User: The target is the chloroplast 2-C-methyl-D-erythritol 2,4-cyclodiphosphate synthase from Streptophytina.

Target sequence: MATSSTQLLLSSSSLFHSQITKKPFLLPATKIGVWRPKKSLSLSCRPSASVSAASSAVDVNESVTSEKPTKTLPFRIGHGFDLHRLEPGYPLIIGGIVIPHDRGCEAHSDGDVLLHCVVDAILGALGLPDIGQIFPDSDPKWKGAASSVFIKEAVRLMDEAGYEIGNLDATLILQRPKISPHKETIRSNLSKLLGADPSVVNLKAKTHEKVDSLGENRSIAAHTVILLMKK

Starting nanobody, numbered sequentially along the chain: QVQLVETGGGLVQPGGSLRLSCTASGFNFSIRNFTWYRQAPGKQRELVAVIGASPDSENYTDSVRGRFTISRDNTKNMVYLQMNSLKPEDTAVYYCNVNPLGSWGQGTQVTVSS

Co-folded model of the target and the binder:
């Protein structure tokens, strides 16, 4: 896997370091909210040009578009996970808050592992495609966007689906720096971005006991579980 | 091409103020996070302030909190750093950047002479 990186613009004595080849990847496609074929879908329509809509310049759809499930659950659960490599020369941004540190996340985004995993948890609870499919880098609307932009859109999608946040519990895993001085600021900012009462947003941080890249201060990870409630 | 150009540096006495400006082009400004860094002679470049795309998304390193204010104007594609109560320790070349990090510009020199 080729990594193009423009780091080391700093005049510093950096240890040259090649990487861990594992990049965060999209979660397994276990979706809640099953697509149920209706009788009409059994034909596997073609995006044929039946009506003038078919004559529009849009490709097909096919849409056979899978419709989102309409089964109404009073609660839906989502889980998110993200991990990023820590490298000198990058800012460390967690939950939208800059944390002073001698390294930060090397990523094609702002590297905010907490906000990325919260977005994926919301999308997963809604049964939607993951963050990379909903917000592709190929779309100028999303290319390079701050993670807070993705949070706002995920909340909008949640509202459109008729859900609001029940509660959320997130865990950060990193060896350094200490997060305890920043936890309330991060939690408060996350609550504000989500439009949620602070009492339903919980944040925990732990080390990895000096084990593997997380314990060796070479990566940072986050897990999030979220419960959504039908409005 | 992503392009960021810093202006507004200068020589100022301790306790004085300066306002730095950063003009950005070549990308979708309104959705990106921006940072100010500084580098004093012989030191590593350090983060000073960050501003995100959402309201109330500003943060600062401890040494400048309360004295510096970062802001942005999405209609002009500009980021600003208002620096008040300047100290000799604030002497450095100041750079703005965007997240994910782009190429570094020339920066703008701020000198606070005692």

Reply: Every structure and outcome here is a computed prediction, not a laboratory measurement.

User: What does tyrosine in place of the binder's Ala53, in CDR2, do?

Reply: Ala53 grazes the target's Ala146, Ser148 and Val149. The swap is expected to hurt and is dropped. No reliable pose emerges; perhaps the ring is too bulky.

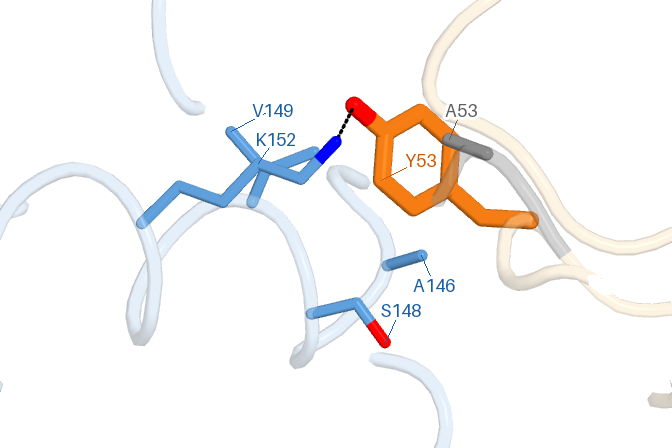
Tyrosine in place of Ala53 near Ala146, Ser148 and Val149, with the old side chain gray, the new orange and target residues blue. Here and below, any dashes link polar atoms that lie close in one sampled model; the text counts only contacts that most of the models share.

User: And arginine in place of Leu101, in CDR3?

Reply: Leu101 rests against the target's Tyr90. Predicted affinity is higher, making this the working design. In a shifted pose, arginine keeps Tyr90, forms a salt bridge with the target's Glu106 and hydrogen-bonds to its His108. A long, charged side chain probably suits this partly polar loop.

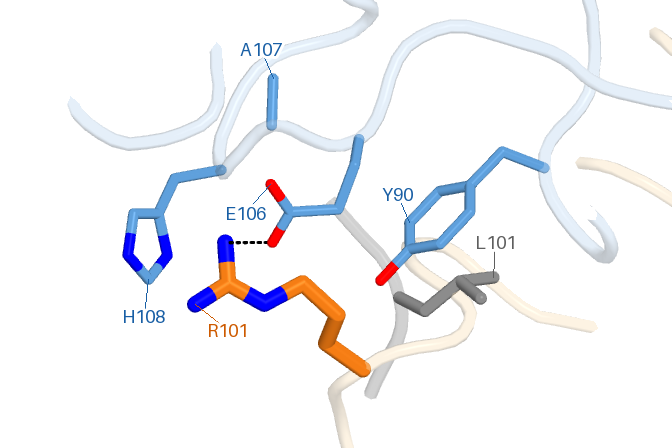
Arginine in place of Leu101 beside Tyr90, Glu106 and His108, with the old binder overlaid on the new pose.

User: How about aspartate in place of Asn33, proline in place of Ala53 and tyrosine in place of Asn99?

Reply: Asn33, in CDR1, hydrogen-bonds to the target's Asp110, Ala53 skims its Ala146, and Asn99, in CDR3, bonds to its backbone at Ala107 and His108. The set is predicted to be tolerated, but is not kept. New packing by Pro53 and Tyr99 may offset Asp33's like charge beside Asp110 and the loss of Arg101's salt bridge.

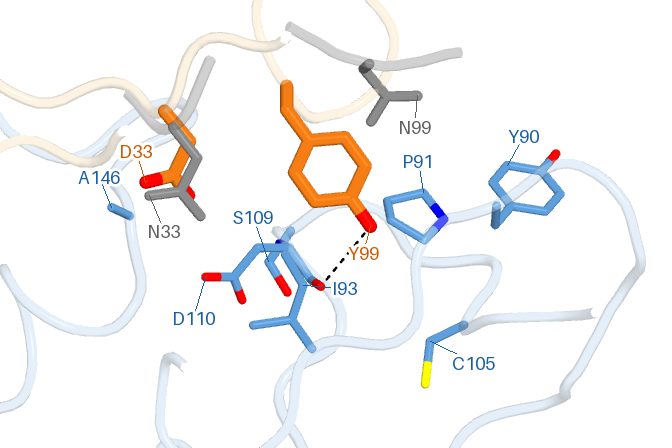
Tyrosine in place of Asn99 and aspartate in place of Asn33, near Pro91, Asp110 and Ala146.

User: What about arginine in place of Asn33, methionine in place of Asn59 and alanine in place of the binder's Pro100?

Reply: On the target, Asn33 bonds to Asp110, Asn59 bonds to Val98's backbone, and the proline contacts Tyr90 and Pro91. This scores far below the working design. Without a trustworthy pose, the cause is unclear.

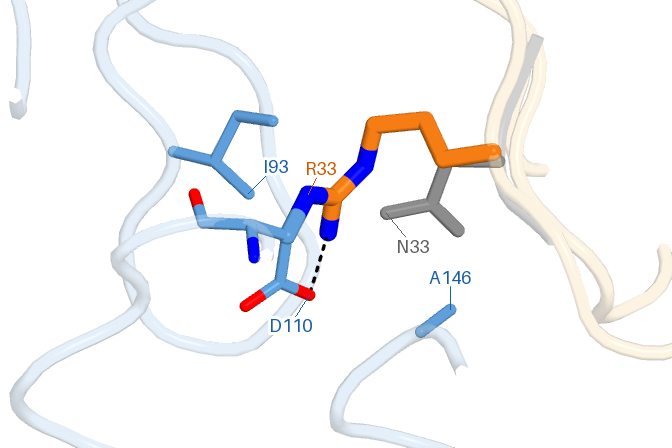
Arginine in place of Asn33, near Ile93, Asp110 and Ala146.

User: Suppose we put serine in place of Gly52, leucine in place of Ala53 and glycine in place of the binder's Pro100?

Reply: Gly52 has no steady partner, Ala53 only slight contacts, and the proline leans on the target's Tyr90 and Pro91. The trio is predicted to boost binding greatly and is carried forward. The pose shifts: Ser52 hydrogen-bonds to the target's Gly96 backbone, Leu53 packs against its Ala146, and Gly100 hardly reaches it. Binder Arg32 and framework Tyr37 also find new backbone partners. Better seating is plausible, though no single swap can be credited.

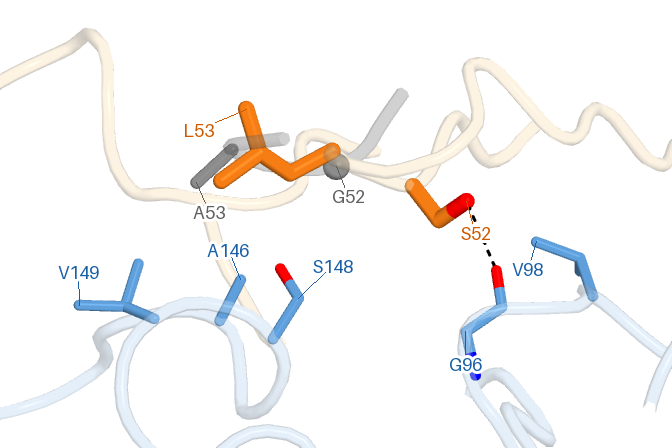
Leucine in place of Ala53 and serine in place of Gly52, near Gly96, Val98 and Ala146.

User: And phenylalanine in place of Pro55?

Reply: This CDR2 proline nestles against the target's Gly96, Ile97 and Asn189. Predicted affinity is lower, so proline stays. The ring contacts Asn189 and Lys192 but leaves the other two, and binder Ser54 loses its backbone hydrogen bond to Asn189. Compact, rigid proline probably holds the loop in position.

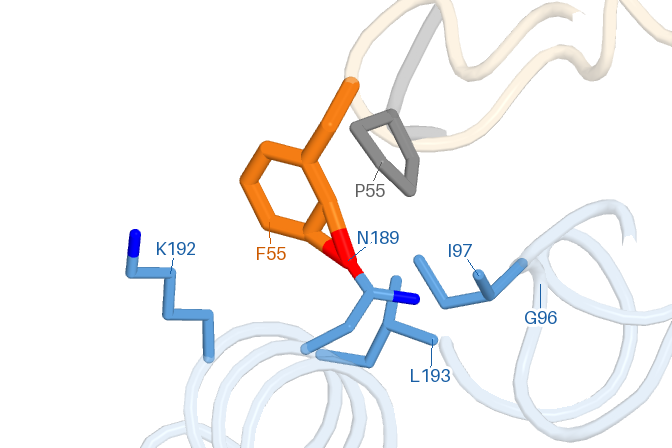
Phenylalanine in place of Pro55, among Gly96, Ile97, Asn189 and Lys192.

User: What happens with tyrosine in place of Ile31, histidine in place of Arg32 and threonine in place of Glu58?

Reply: Ile31 touches the target's Ala145 and Val149 and bonds backbone to backbone with Ala146. Arg32 bonds to the target backbone at Pro140 and Lys143, while Glu58 brushes Val98. The combination is predicted to be advantageous and becomes the working design. Tyr31 keeps Ala146 and Val149, His32 keeps Lys143, and Thr58 stays peripheral. These contacts do not explain the gain.

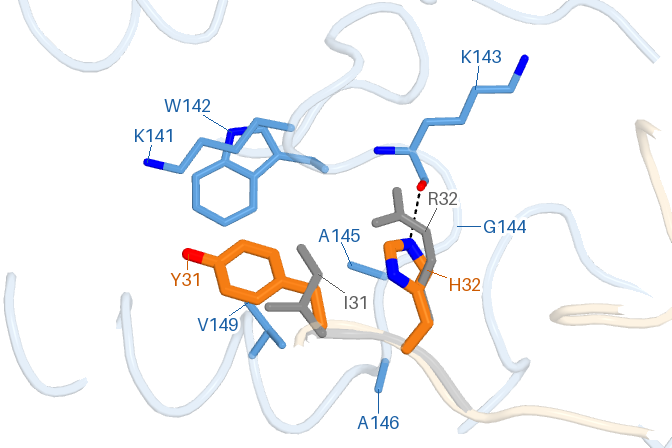
Histidine in place of Arg32 and tyrosine in place of Ile31, along Lys143, Gly144, Ala146 and Val149.

User: How do leucine in place of Tyr31, aspartate in place of Ser54 and leucine in place of Ser57 fare?

Reply: Tyr31 holds the target's Ala146 and Val149, and Ser54 its Asn189. Ser57 packs against its Ile97 and Val98, bonding to Val98's backbone. The swaps are expected to hurt badly. Leu31 preserves its contacts and Asp54 pairs with the target's Lys192, but Leu57 loses Val98 and Ser52 loses Gly96, suggesting that CDR2 loosens.

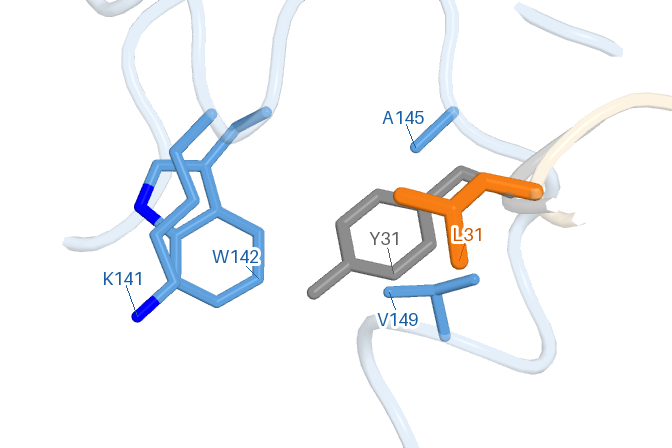
Leucine in place of Tyr31, near Trp142, Ala145 and Val149.

User: And valine in place of Asn99?

Reply: Asn99 now only skirts the target, around Tyr90 and Asp110. Predicted affinity is about unchanged, so asparagine stays. Valine packs against the target's Pro91 and Asp110, while binder Arg101 trades its Ala107 backbone bond for one to Lys143, apparently an even exchange.

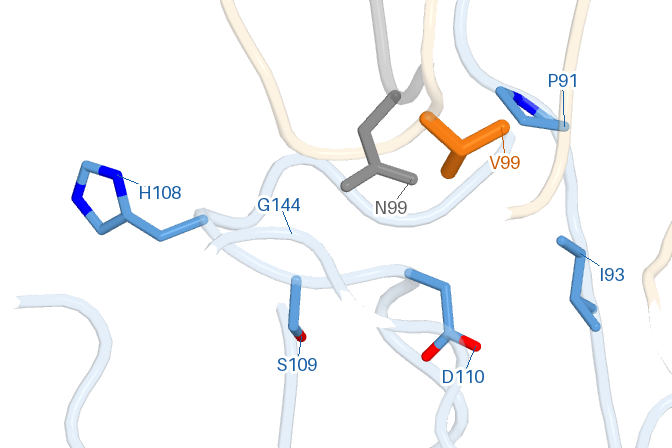
Valine in place of Asn99, near Pro91 and Asp110.

User: What about proline in place of Asn99?

Reply: It replaces the same glancing contacts and scores level with the working design, which stands. Its new contacts mirror valine's, so asparagine's amide seems dispensable.

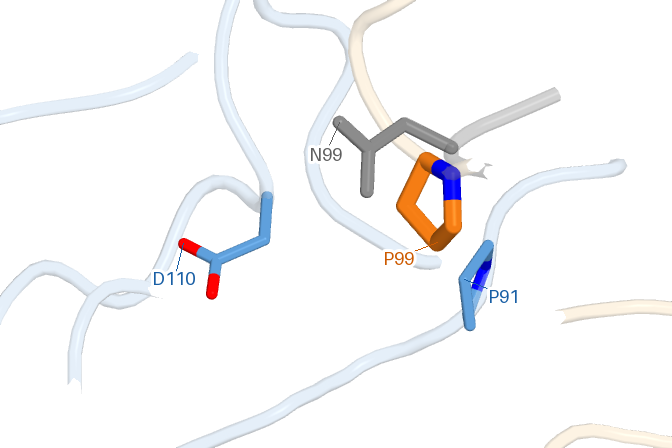
Proline in place of Asn99 beside Pro91 and Asp110, with the old binder overlaid on the new pose.

User: And arginine in place of His32, isoleucine in place of Ser57 and aspartate in place of Asn99?

Reply: His32 bonds to the target's Lys143 backbone and Ser57 to its Val98 backbone; Asn99 contributes little contact. The set is predicted to be severely damaging. Arg32 adds a bond to the target's Gly144, but the pose shifts and binder positions 52, 54 and 57 lose their hydrogen bonds, a likely cost. Asp99 also meets the target's like-charged Asp110.

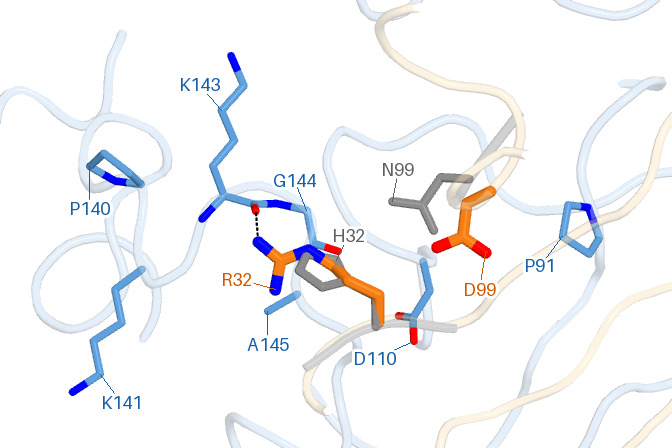
Arginine in place of His32 and aspartate in place of Asn99 near Asp110, Lys143 and Gly144, with the old binder overlaid on the new pose.

User: What comes of aspartate in place of Asn33, lysine in place of Thr58 and isoleucine in place of Arg101?

Reply: On the target, Asn33 engages Ile93 and Asp110, Thr58 grazes Val98, and Arg101 contacts Tyr90, Ala107 and His108. This is predicted to diminish binding. Lys58 remains marginal, Asp33 faces a like charge, and Ile101 abandons arginine's partners. Since Asp33 appears in an earlier tolerated set, losing arginine may matter more.

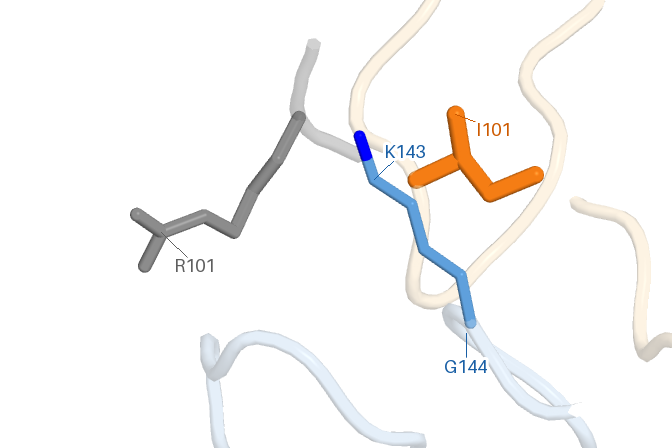
Isoleucine in place of Arg101 near Lys143 and Gly144, with the old binder overlaid on the new pose.

User: How about valine in place of Asn33, glutamate in place of Thr35 and threonine in place of Ser54?

Reply: Asn33 bonds to the target's Asp110 and Ser54 to its Asn189, while Thr35 just reaches its Pro91. Predicted affinity is much lower. Both bonds disappear, and Glu35 presses a charge against nonpolar Pro91; any of these could contribute.

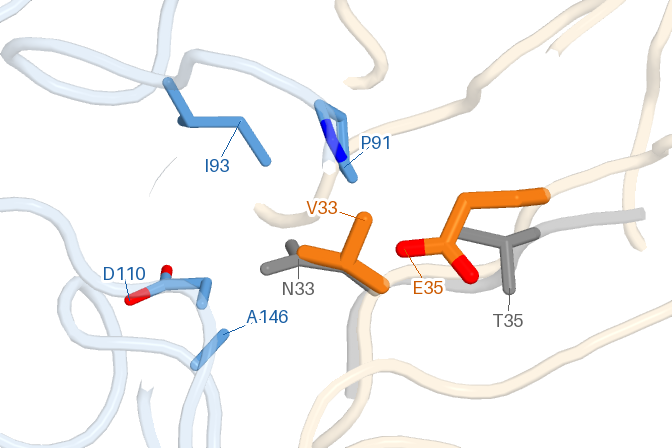
Valine in place of Asn33 and glutamate in place of Thr35, near Pro91, Ile93 and Asp110.

User: And alanine in place of Ser52, valine in place of Leu53 and aspartate in place of Gly102?

Reply: Ser52 bonds to the target's Gly96, Leu53 covers its Ala146, and Gly102 has no steady partner. The result scores below the working design. Alanine lacks the bonding hydroxyl, shorter valine scarcely reaches Ala146, and Asp102 finds nothing. Binder Ser54 and Pro55 lose contacts too, so CDR2 probably sits less snugly.

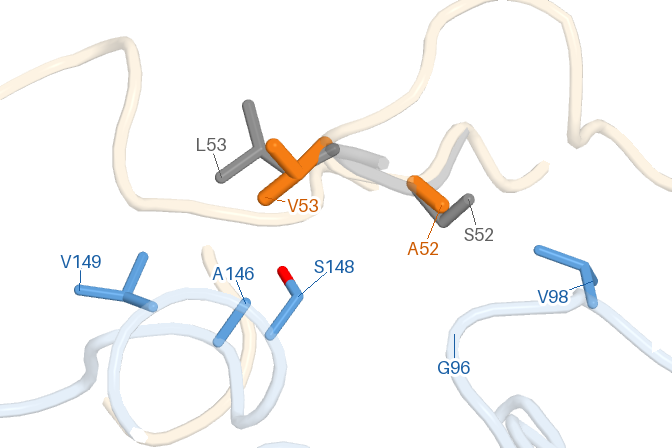
Valine in place of Leu53 and alanine in place of Ser52, near Gly96, Val98 and Ala146.

User: What does aspartate in place of Ser54 do alone?

Reply: Ser54 makes a backbone hydrogen bond with the target's Asn189. The swap is predicted to be tolerated, without gain, and is not kept. Aspartate retains that bond, adding another to the target's Ser148 and a salt bridge to its Lys152. The cost of shedding water may cancel these additions.

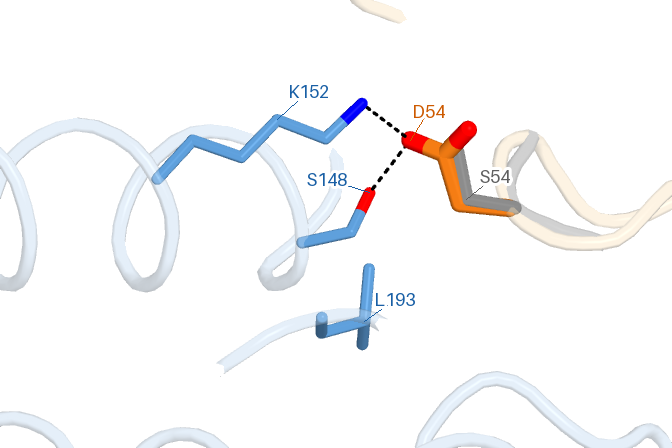
Aspartate in place of Ser54, beside Ser148, Lys152 and Leu193.

User: And leucine in place of Val50, valine in place of Ser57 and tyrosine in place of Thr58?

Reply: Val50 lies against the target's Pro91 and Val98, Ser57 grips its Ile97 and Val98, and Thr58 brushes Val98. The set is expected to hurt greatly. Leu50 additionally reaches the target's Ile93, but the pose shifts, Tyr58 loses contact, and positions 52, 54 and 57 lose their hydrogen bonds. Disrupted CDR2 anchoring is again a likely cause.

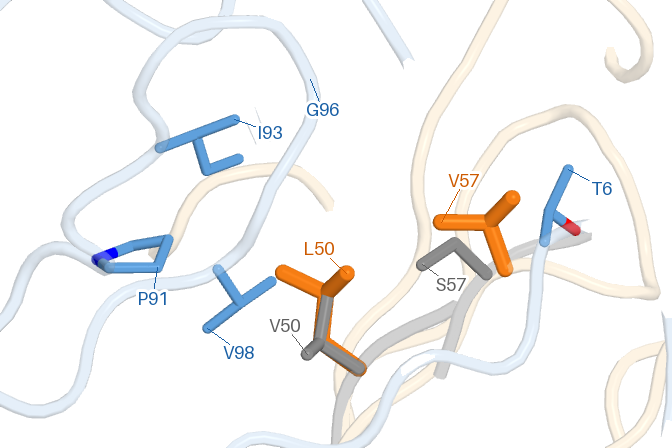
Leucine in place of Val50 and valine in place of Ser57 near Pro91, Ile93 and Val98, with the old binder overlaid on the new pose.

User: Which design comes out best, and what does this target want?

Reply: The working design from round seven scores far above the start, with a confidently predicted interface. It carries Tyr31, His32, Ser52, Leu53, Thr58, Gly100 and Arg101.

Its sequence: QVQLVETGGGLVQPGGSLRLSCTASGFNFSYHNFTWYRQAPGKQRELVAVISLSPDSTNYTDSVRGRFTISRDNTKNMVYLQMNSLKPEDTAVYYCNVNGRGSWGQGTQVTVSS

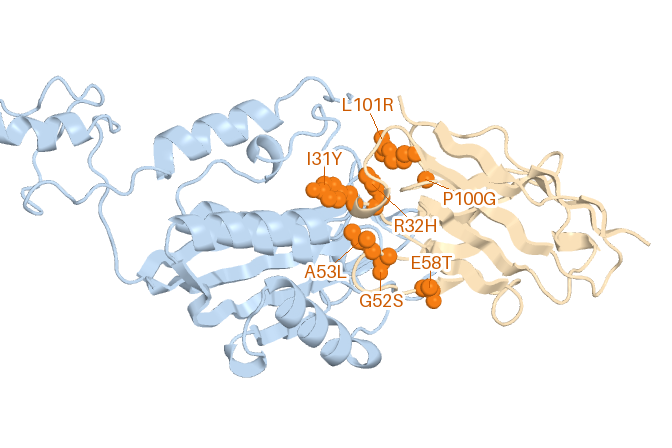
The whole final complex, with the target pale blue, the binder pale orange and side chains that differ from the start as orange spheres.

The predictions favor hydrogen bonds to the target's loop backbones, supported by modest packing. In CDR2, that means small, polar Ser52 and Ser57 against the target's Gly96 and Val98, compact Pro55 against Ile97, leucine at 53 against Ala146, and a backbone bond from 54 to Asn189. Binder Tyr31 and His32 follow the target's Lys143 to Ala146 stretch, neutral Asn33 bonds to its Asp110, and long, polar Arg101 engages its Tyr90, Ala107 and His108. Framework Tyr37 and Leu47 add contacts around the target's Gly89 to Pro91.

Binder position 99 accepts valine or proline, and 54 accepts aspartate, without predicted benefit. The predictions argue against tyrosine at 53 and phenylalanine at 55. They also disfavor hydrophobic replacements for Ser57, though those appear only alongside other swaps.